Researcher: The target is the [ribosomal protein bS18]-alanine N-acetyltransferase from Peptoniphilus: MEARVRRAEAKDIPTIMSLEYENFDEPWSYETILLEMAKGSNITLVIENQKVFGYMLVIMMYEEFHIGSICIDENYRNLGYGEKLLKSFFDITDSFGYDTTLEVRYDNYSAIKLYEKLGFEKSGIRKNYYKHGKDAIIMWRKNVNTGN

The starting design is a 92-residue minibinder: MARLELEVGDKTVTFEVGSEGDEPAPFVFLSDPRAGEKAVRGAKEELGESEEDRAEFHDALAEELDEFAEEHPELFEEAKKKKKEWWRKHPR

Here is the predicted structure of the unmutated complex.
């Protein structure tokens, strides 16, 4: 069957935690994931094919979205699923008129290329942002739809 | 300290949400990720390890936060502004 994107539900939290733990040096805690998913203004999506193998959690702030986390199971990477998640998010939210921002490791070239393909542009650097002194690139996607 | 009581299944779960002011508990959950995480951790210890209880807790908390946002739209906007300031310092 084809992979599909849907809104995350509370039952997905254990799988989301597994993906966080496997993909980040400093994963979010269970408590943080539960809390952020409970906020109705945030948007959490999962991608599944019989099982959930990826997710993204996007935090709504005042008139902006921040992609807090995006993960694909390592066995499913480089098959376009990260792009599918991001496109699904923008299909839901482009009419809101909000800009979207994220941070990415400076040396994550494939992720940066994906984000640029989807309209993100580099806007700055946070020095020593990640563990072990690694820099983050700040990227913004300006919404061309102003909510008209 | 602000207090929030949630009905989760047959239980009433109470947590205290640390703040320096008299802000309502839902506002603190919406605006301060550190205080919110601490409060959820305390409630998790009361609930135990059941995935079903935790799903019910998530749903109860979500309903409470949504109700607060609907009933207090000005405070909801202020919470989003405060969270934006926090998150820009320490995103992911």
């Amino acid at each position: 069957m084809e992979a599909r994107v849907r809104r995350a539900e509370a039952k997905d939290i254990p799988t989301i935690m597994s993906l966080e733990y496997e993909n980040f040096d400093e994963p979010w805690s269970y408590e943080t994931i539960l809390l952020e998913m409970a906020k109705g203004s945030n948007i959490t999506l999962v991608i599944e094919n019989q099982k959930v193998f990826g997710y993204m959690l996007v935090i709504m702030m005042y008139e902006e979205f921040h992609i807090g986390s995006i993960c694909i199971d390592e066995n499913y990477r480089n098959l376009g699923y990260g792009e599918k998640l991001l496109k699904s998010f923008f299909d839901i939210t482009d009419s809101f008129g909000y800009d979207t921002t994220l941070e990415v490791r400076y040396d994550n070239y494939s992720a940066i290329k994906l984000y640029e393909k989807l309209g993100f542009e580099k806007s700055g650097i946070r020095k020593n942002y990640y563990k072990h002194g690694k820099d983050a690139i700040i990227m913004w996607r300006k919404n061309v739809n102003t909510g008209n | 300290m602000a207090r929030l009581e949630l009905e989760v299944g047959d239980k009433t779960v109470t947590f205290e949400v640390g703040s320096e002011g008299d802000e309502p508990a839902p506002f603190v959950f919406l605006s301060d990720p550190r205080a919110g995480e601490k409060a959820v951790r305390g409630a998790k210890e009361e609930l135990g390890e059941s995935e079903e209880d935790r799903a019910e807790f998530h749903d109860a908390l979500a309903e409470e936060l949504d109700e607060f946002a609907e009933e207090h739209p000005e405070l909801f906007e202020e919470a989003k502004k405060k969270k934006k300031e926090w998150w820009r310092k320490h995103p992911r």

Where do they meet?

Modeller: The binder's first three helices gather around the target helix running from Tyr30 to Ala38, and the adjoining Lys39. Its fourth helix crosses the target's Ile59 to Glu64, and its tail reaches the target's Trp28 and Tyr129. All structures and binding effects here are computed rather than measured, and may be mistaken.

Researcher: Does changing the binder's histidine 58 to phenylalanine loosen its hold?

Modeller: Yes, the predicted hold is far weaker. In helix 3, His58 rests against the target's Ala10, Leu34, Met37 and Ala38, hydrogen bonding to the backbone of Met37 and Ala38. Phenylalanine cannot make those bonds, a plausible cause, though the variant has no reliable pose.

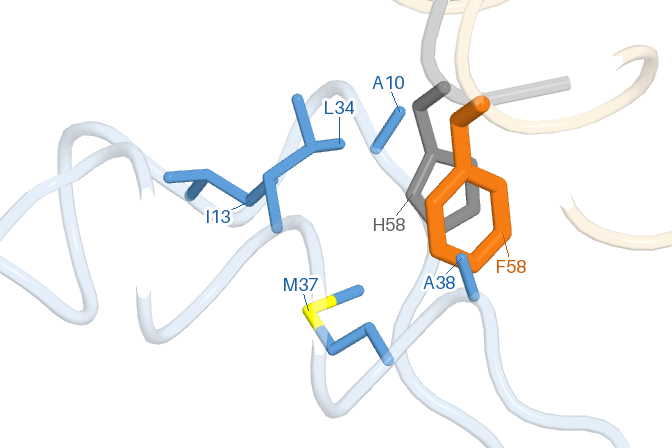
Histidine 58 to phenylalanine, with the old side chain gray, the new one orange, and target Ala10, Leu34, Met37 and Ala38 blue. Only one of the repeated predictions is pictured each time, with dashes for its possible hydrogen bonds; the text goes by what most predictions agree on, which may be fewer bonds.

Researcher: Is arginine 54 to alanine tolerated without loss of affinity?

Modeller: Yes, predicted affinity is about unchanged. This helix 3 position gives up most of its contact with target Tyr30, which appears dispensable. Only improvements carry forward, so the start remains the reference.

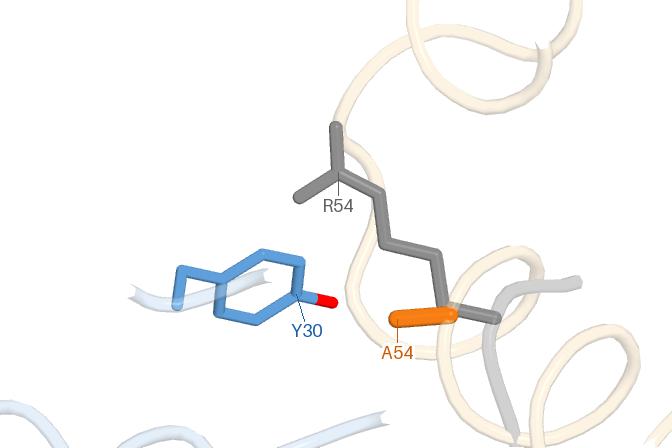
Arginine 54 to alanine, beside target Tyr30.

Researcher: Is glutamate 37 to asparagine, with lysine 44 to valine, a downgrade?

Modeller: Yes, a large predicted downgrade. In helix 2, Glu37 hydrogen bonds to target Ser29 and Thr32, while Lys44 touches target Tyr30 and forms a salt bridge with Glu31. The variant cannot be placed confidently, and neither substitution can be blamed alone.

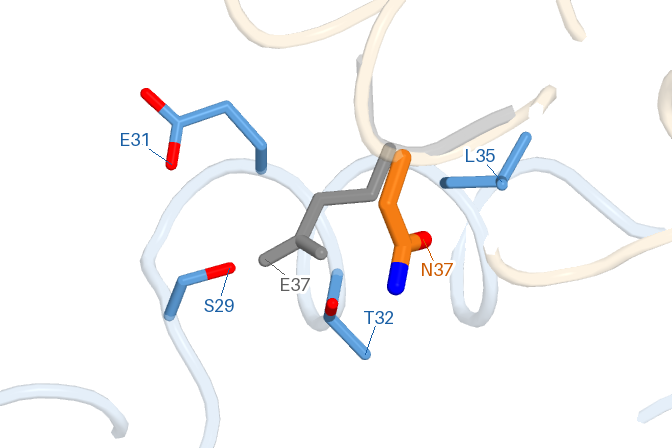
Glutamate 37 to asparagine, overlaid on the earlier pose near target Ser29, Glu31 and Thr32.

Researcher: Does lysine 80 to glutamine improve binding?

Modeller: Yes, modelled binding improves, and this becomes the reference. In helix 4, Lys80 lies against target Met60, Met61 and Tyr62. Glutamine keeps the Tyr62 contact, and its neutral amide hydrogen bonds to the Met60 backbone. The binder's Phe76 also gains contact with Met60, and its Glu77 hydrogen bonds to Tyr62, suggesting a better seated helix.

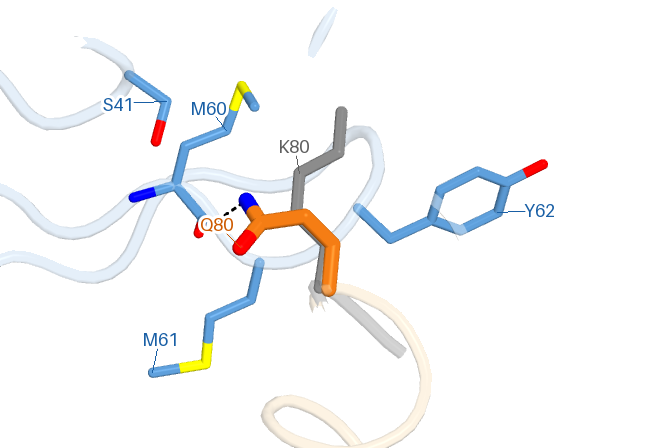
Lysine 80 to glutamine, beside target Met60, Met61 and Tyr62.

Researcher: How does arginine 54 to lysine, with alanine 62 to isoleucine, change affinity?

Modeller: It is expected to fall sharply. Lys54 has no stable target contact. Ile62 still meets target Ala38, but the binder's His58 loses its packing there and on Met37. Crowding by the branched side chain is plausible, though this trial does not isolate it.

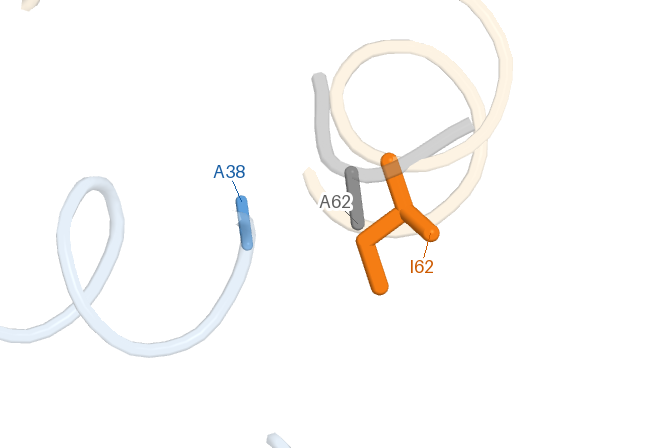
Alanine 62 to isoleucine, beside target Ala38.

Researcher: Is glutamine 80 to phenylalanine, with tryptophan 87 to tyrosine, favourable?

Modeller: No, it is predicted to be strongly unfavourable. Phe80 packs more widely but forfeits the backbone bond to target Met60. Further along helix 4, Tyr87 keeps target Ile59 and Met61 and bonds to Glu36, but loses Trp28 and His66. Either substitution could be responsible.

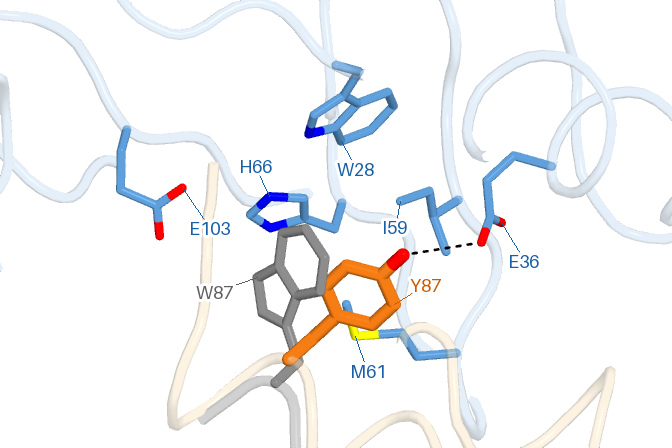
Tryptophan 87 to tyrosine, among target Trp28, Glu36, Ile59, Met61 and His66.

Researcher: Does glutamate 37 to tyrosine weaken the hold?

Modeller: Yes, the computed hold is reduced. Tyrosine lies against target Thr32 and Leu35 and bonds to Glu36, which apparently does not make up for glutamate's hydrogen bonds to Ser29 and Thr32.

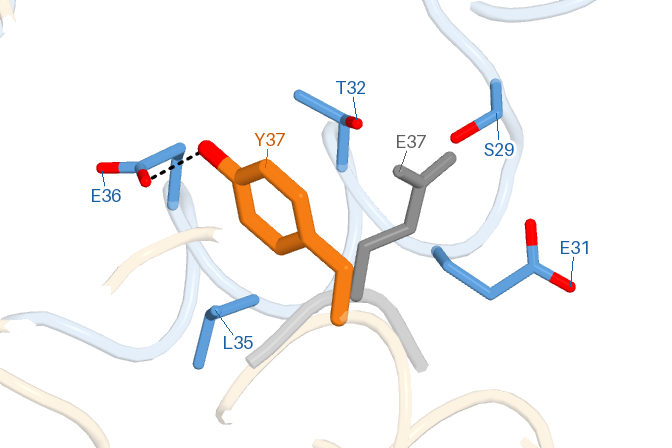
Glutamate 37 to tyrosine, near target Ser29, Thr32, Leu35 and Glu36.

Researcher: Can the binder take alanine 55 to valine without losing affinity?

Modeller: Yes, with little change in predicted affinity. The larger helix 3 side chain turns a glancing contact with target Ala10 into packing, to no evident benefit.

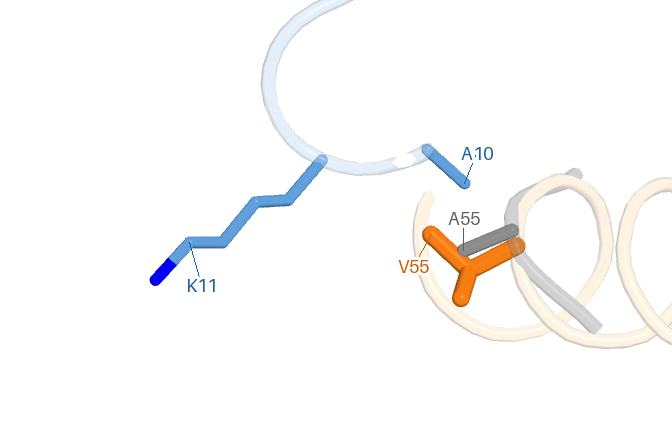
Alanine 55 to valine, beside target Ala10 and Lys11.

Researcher: Should arginine 54 to phenylalanine count as a downgrade?

Modeller: No, the prediction is a lateral move. The ring rests on target Tyr30, as arginine does. The binder's Arg92 loses its contacts with target Glu20 and Trp28, without a clear net cost.

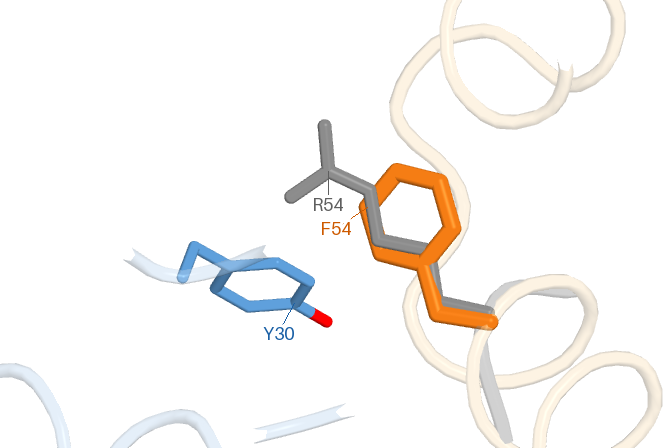
Arginine 54 to phenylalanine, beside target Tyr30.

Researcher: Does glutamate 37 to aspartate strengthen binding?

Modeller: No, predicted binding is much worse. Aspartate keeps the charge and the bond to target Thr32, but loses Ser29. It is one carbon shorter, so reach seems to matter here.

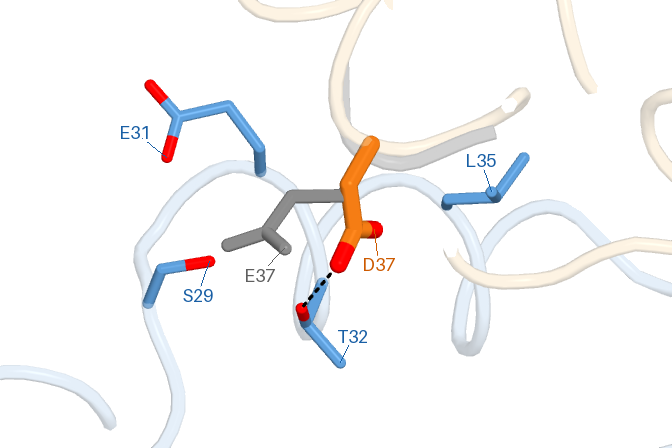
Glutamate 37 to aspartate, near target Ser29, Glu31 and Thr32.

Researcher: What does glutamate 37 to histidine, with glutamate 77 to leucine, do to affinity?

Modeller: It lowers expected affinity greatly. His37 only grazes the target helix, without the bonds to Ser29 and Thr32. Leu77 still touches target Tyr62 but cannot hydrogen bond to it. Both losses may contribute.

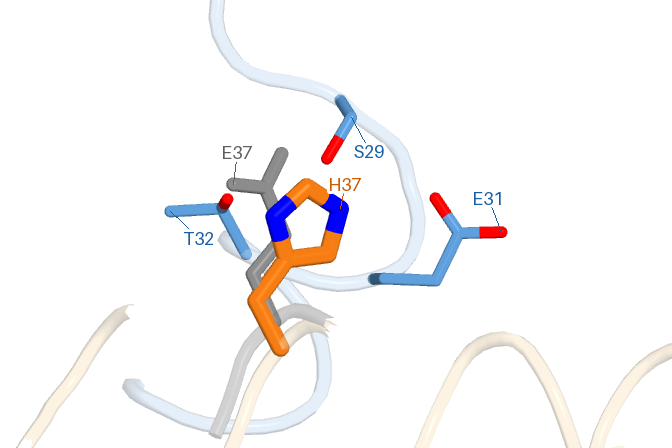
Glutamate 37 to histidine, near target Ser29, Glu31 and Thr32.

Researcher: Is proline 91 to phenylalanine a favourable substitution?

Modeller: No, it is modelled as highly unfavourable. In the binder's tail, proline rests on target Arg126 and Tyr129. Phenylalanine instead meets target His66, Gly68 and Glu103, with a backbone bond to Tyr129. These contacts do not readily explain the drop, though proline's rigidity may matter.

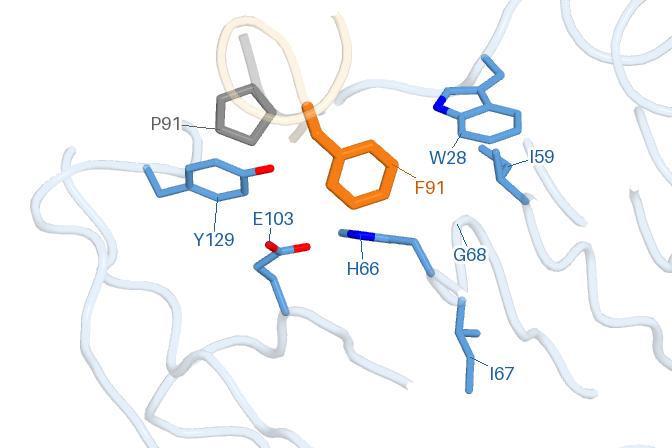
Proline 91 to phenylalanine, among target His66, Gly68, Glu103 and Tyr129.

Researcher: Does leucine 30 to valine, with arginine 92 to isoleucine, reduce the hold?

Modeller: Yes, the predicted hold drops steeply. Leu30 in helix 1 leans on target Lys39. The binder's Arg92 pairs with target Glu20, bonds to the Gly68 backbone and lies against Trp28 and Tyr129. Isoleucine cannot supply that salt bridge, but without a trustworthy pose the cause is uncertain.

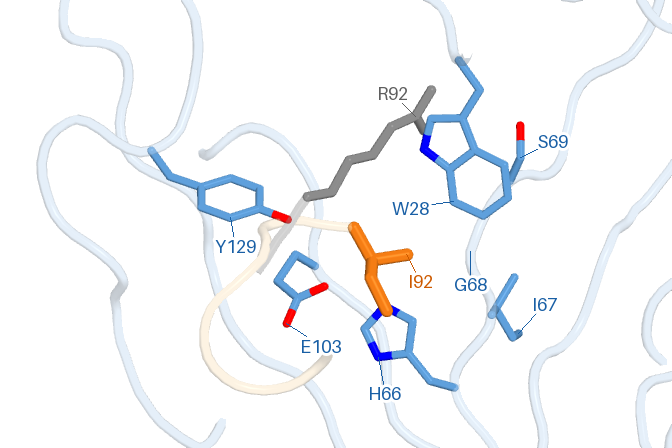
Arginine 92 to isoleucine, overlaid on the earlier pose near target Trp28, Gly68 and Tyr129.

Researcher: Is valine 40 to histidine tolerated?

Modeller: No, much of the computed affinity is lost. Valine in helix 2 sits against target Glu31. Histidine extends to target Tyr30 and Leu34, while the binder's Lys44 loses Tyr30. A larger, more polar ring may fit poorly between these helices.

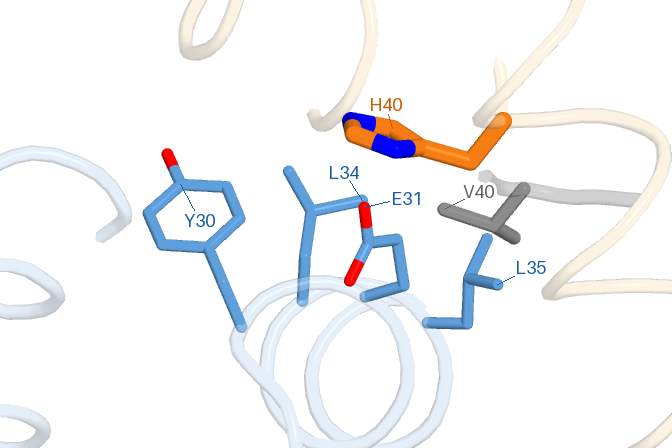
Valine 40 to histidine, beside target Tyr30, Glu31 and Leu34.

Researcher: Is glycine 36 to phenylalanine, with histidine 58 to valine, a step down from the reference?

Modeller: Yes, a large one in the predictions. Phe36 adds bulk in helix 2 against target Thr32 and Leu35, where glycine hardly makes contact. Val58 leaves target Met37 and Ala38 for Glu31 and Leu35, and the binder's Phe29 loses its contacts, suggesting that the pair shifts the binder.

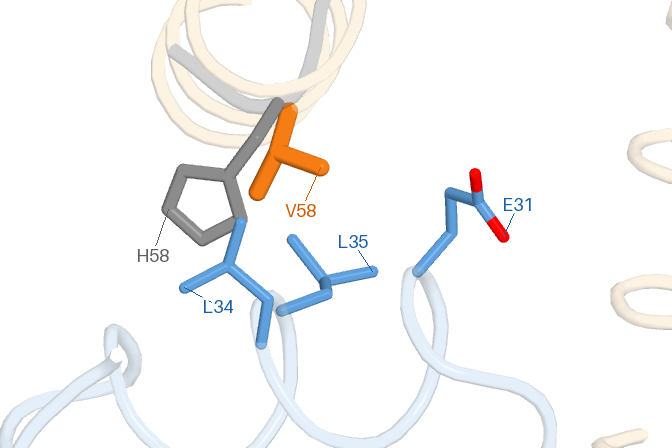
Histidine 58 to valine, with the old binder overlaid on the new pose near target Glu31, Leu34 and Leu35.

Researcher: Does lysine 44 to leucine improve binding?

Modeller: Yes, predicted binding improves, and Leu44 joins Gln80 in the reference. Leucine gives up the salt bridge to target Glu31, keeps Tyr30 and adds Leu34. Covering this hydrophobic patch seems worth more than the charge pair.

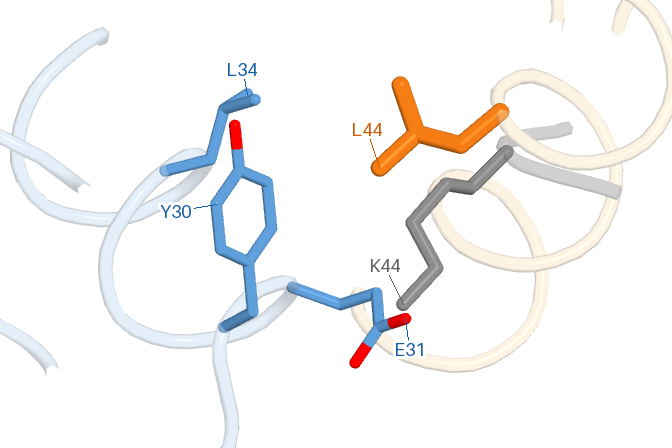
Lysine 44 to leucine, beside target Tyr30, Glu31 and Leu34.

Researcher: How does phenylalanine 29 to leucine, with lysine 83 to aspartate, affect affinity?

Modeller: It is expected to rise, and both enter the reference. Leu29 keeps the packing on target Leu35 but loses a backbone bond to Lys39. In helix 4, Lys83 pairs with target Glu36 and sits near the positive Lys39; aspartate reverses this, pairing with Lys39 beside the negative Glu36. The binder's Trp87 also gains contact with Glu36. The new pairing may help, but neither substitution is tested alone.

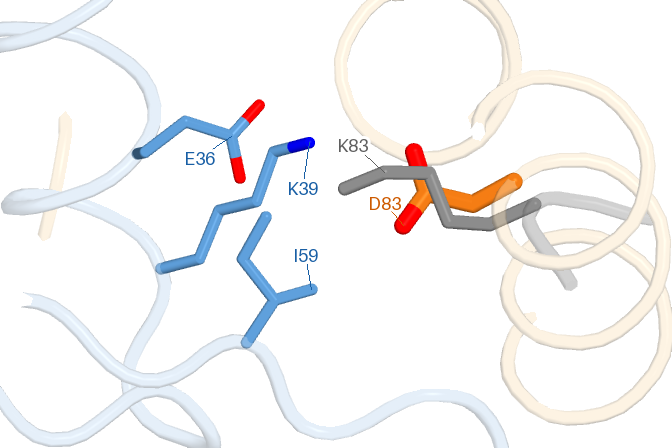
Lysine 83 to aspartate, near target Glu36, Lys39 and Ile59.

Researcher: Is leucine 30 to isoleucine favourable for binding?

Modeller: It is predicted to be neutral, so Leu30 stays. Packing on target Lys39 gives way to a backbone hydrogen bond, while the binder's Leu65 picks up contact with that lysine, perhaps compensating.

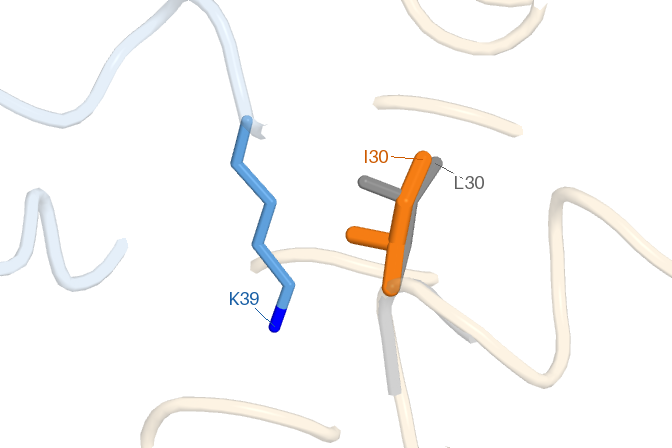
Leucine 30 to isoleucine, beside target Lys39.

Researcher: Does glutamate 77 to glycine, with glutamine 80 to methionine, loosen the hold?

Modeller: Yes, the modelled hold is weaker. Both original residues engage target Tyr62, whereas their replacements merely brush the target, and the binder's Arg88 loses its salt bridge to target Glu64. Glycine may also destabilise helix 4, though the effects cannot be separated.

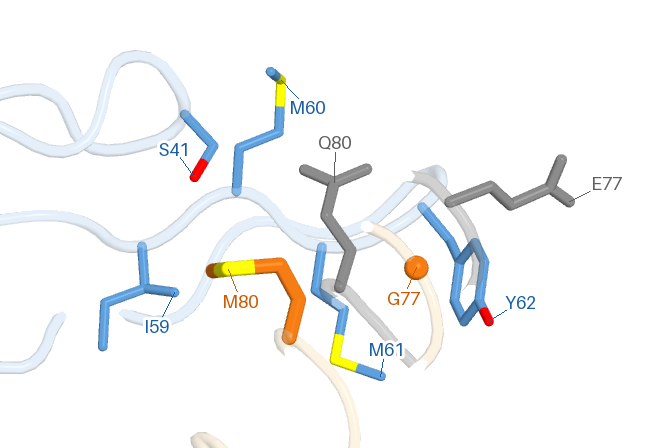
Glutamine 80 to methionine and glutamate 77 to glycine, near target Met60, Met61 and Tyr62.

Researcher: Which design ranks best overall?

Modeller: The one combining phenylalanine 29 to leucine, lysine 44 to leucine, lysine 80 to glutamine and lysine 83 to aspartate. It is predicted to bind far better than the start, with a confidently modelled interface.

Its sequence is: MARLELEVGDKTVTFEVGSEGDEPAPFVLLSDPRAGEKAVRGALEELGESEEDRAEFHDALAEELDEFAEEHPELFEEAQKKDKEWWRKHPR

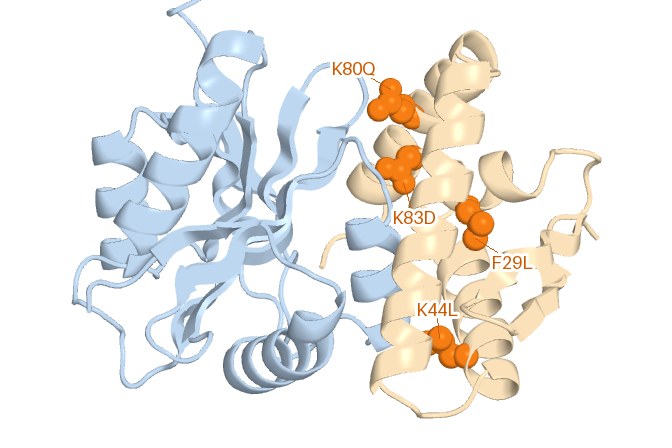
The whole final complex, with the target pale blue, the binder pale orange and side chains that differ from the start as orange spheres.

Researcher: What does this target want from a binder?

Modeller: Along the target helix, the predictions favour moderately sized hydrophobic side chains: binder Leu44 over target Tyr30 and Leu34, with a compact Val40 nearby on the binder. They also favour well-placed polar groups, with binder Glu37 reaching target Ser29 and binder His58 bonding to the backbone of target Ala38.

In helix 4, they favour Gln80 and probably Glu77 beside target Tyr62. Trials with paired substitutions lend weaker support to binder Trp87 over target Trp28, Ile59 and Met61, a small binder Ala62, and binder Asp83 facing target Lys39 in company with binder Leu29.

Binder positions 54 and 55 tolerate the single substitutions tried but gain nothing. The predictions argue against shortening Glu37 or making it aromatic, enlarging Val40 to histidine, and replacing His58 or Pro91 with phenylalanine, even where the new side chain touches more of the target.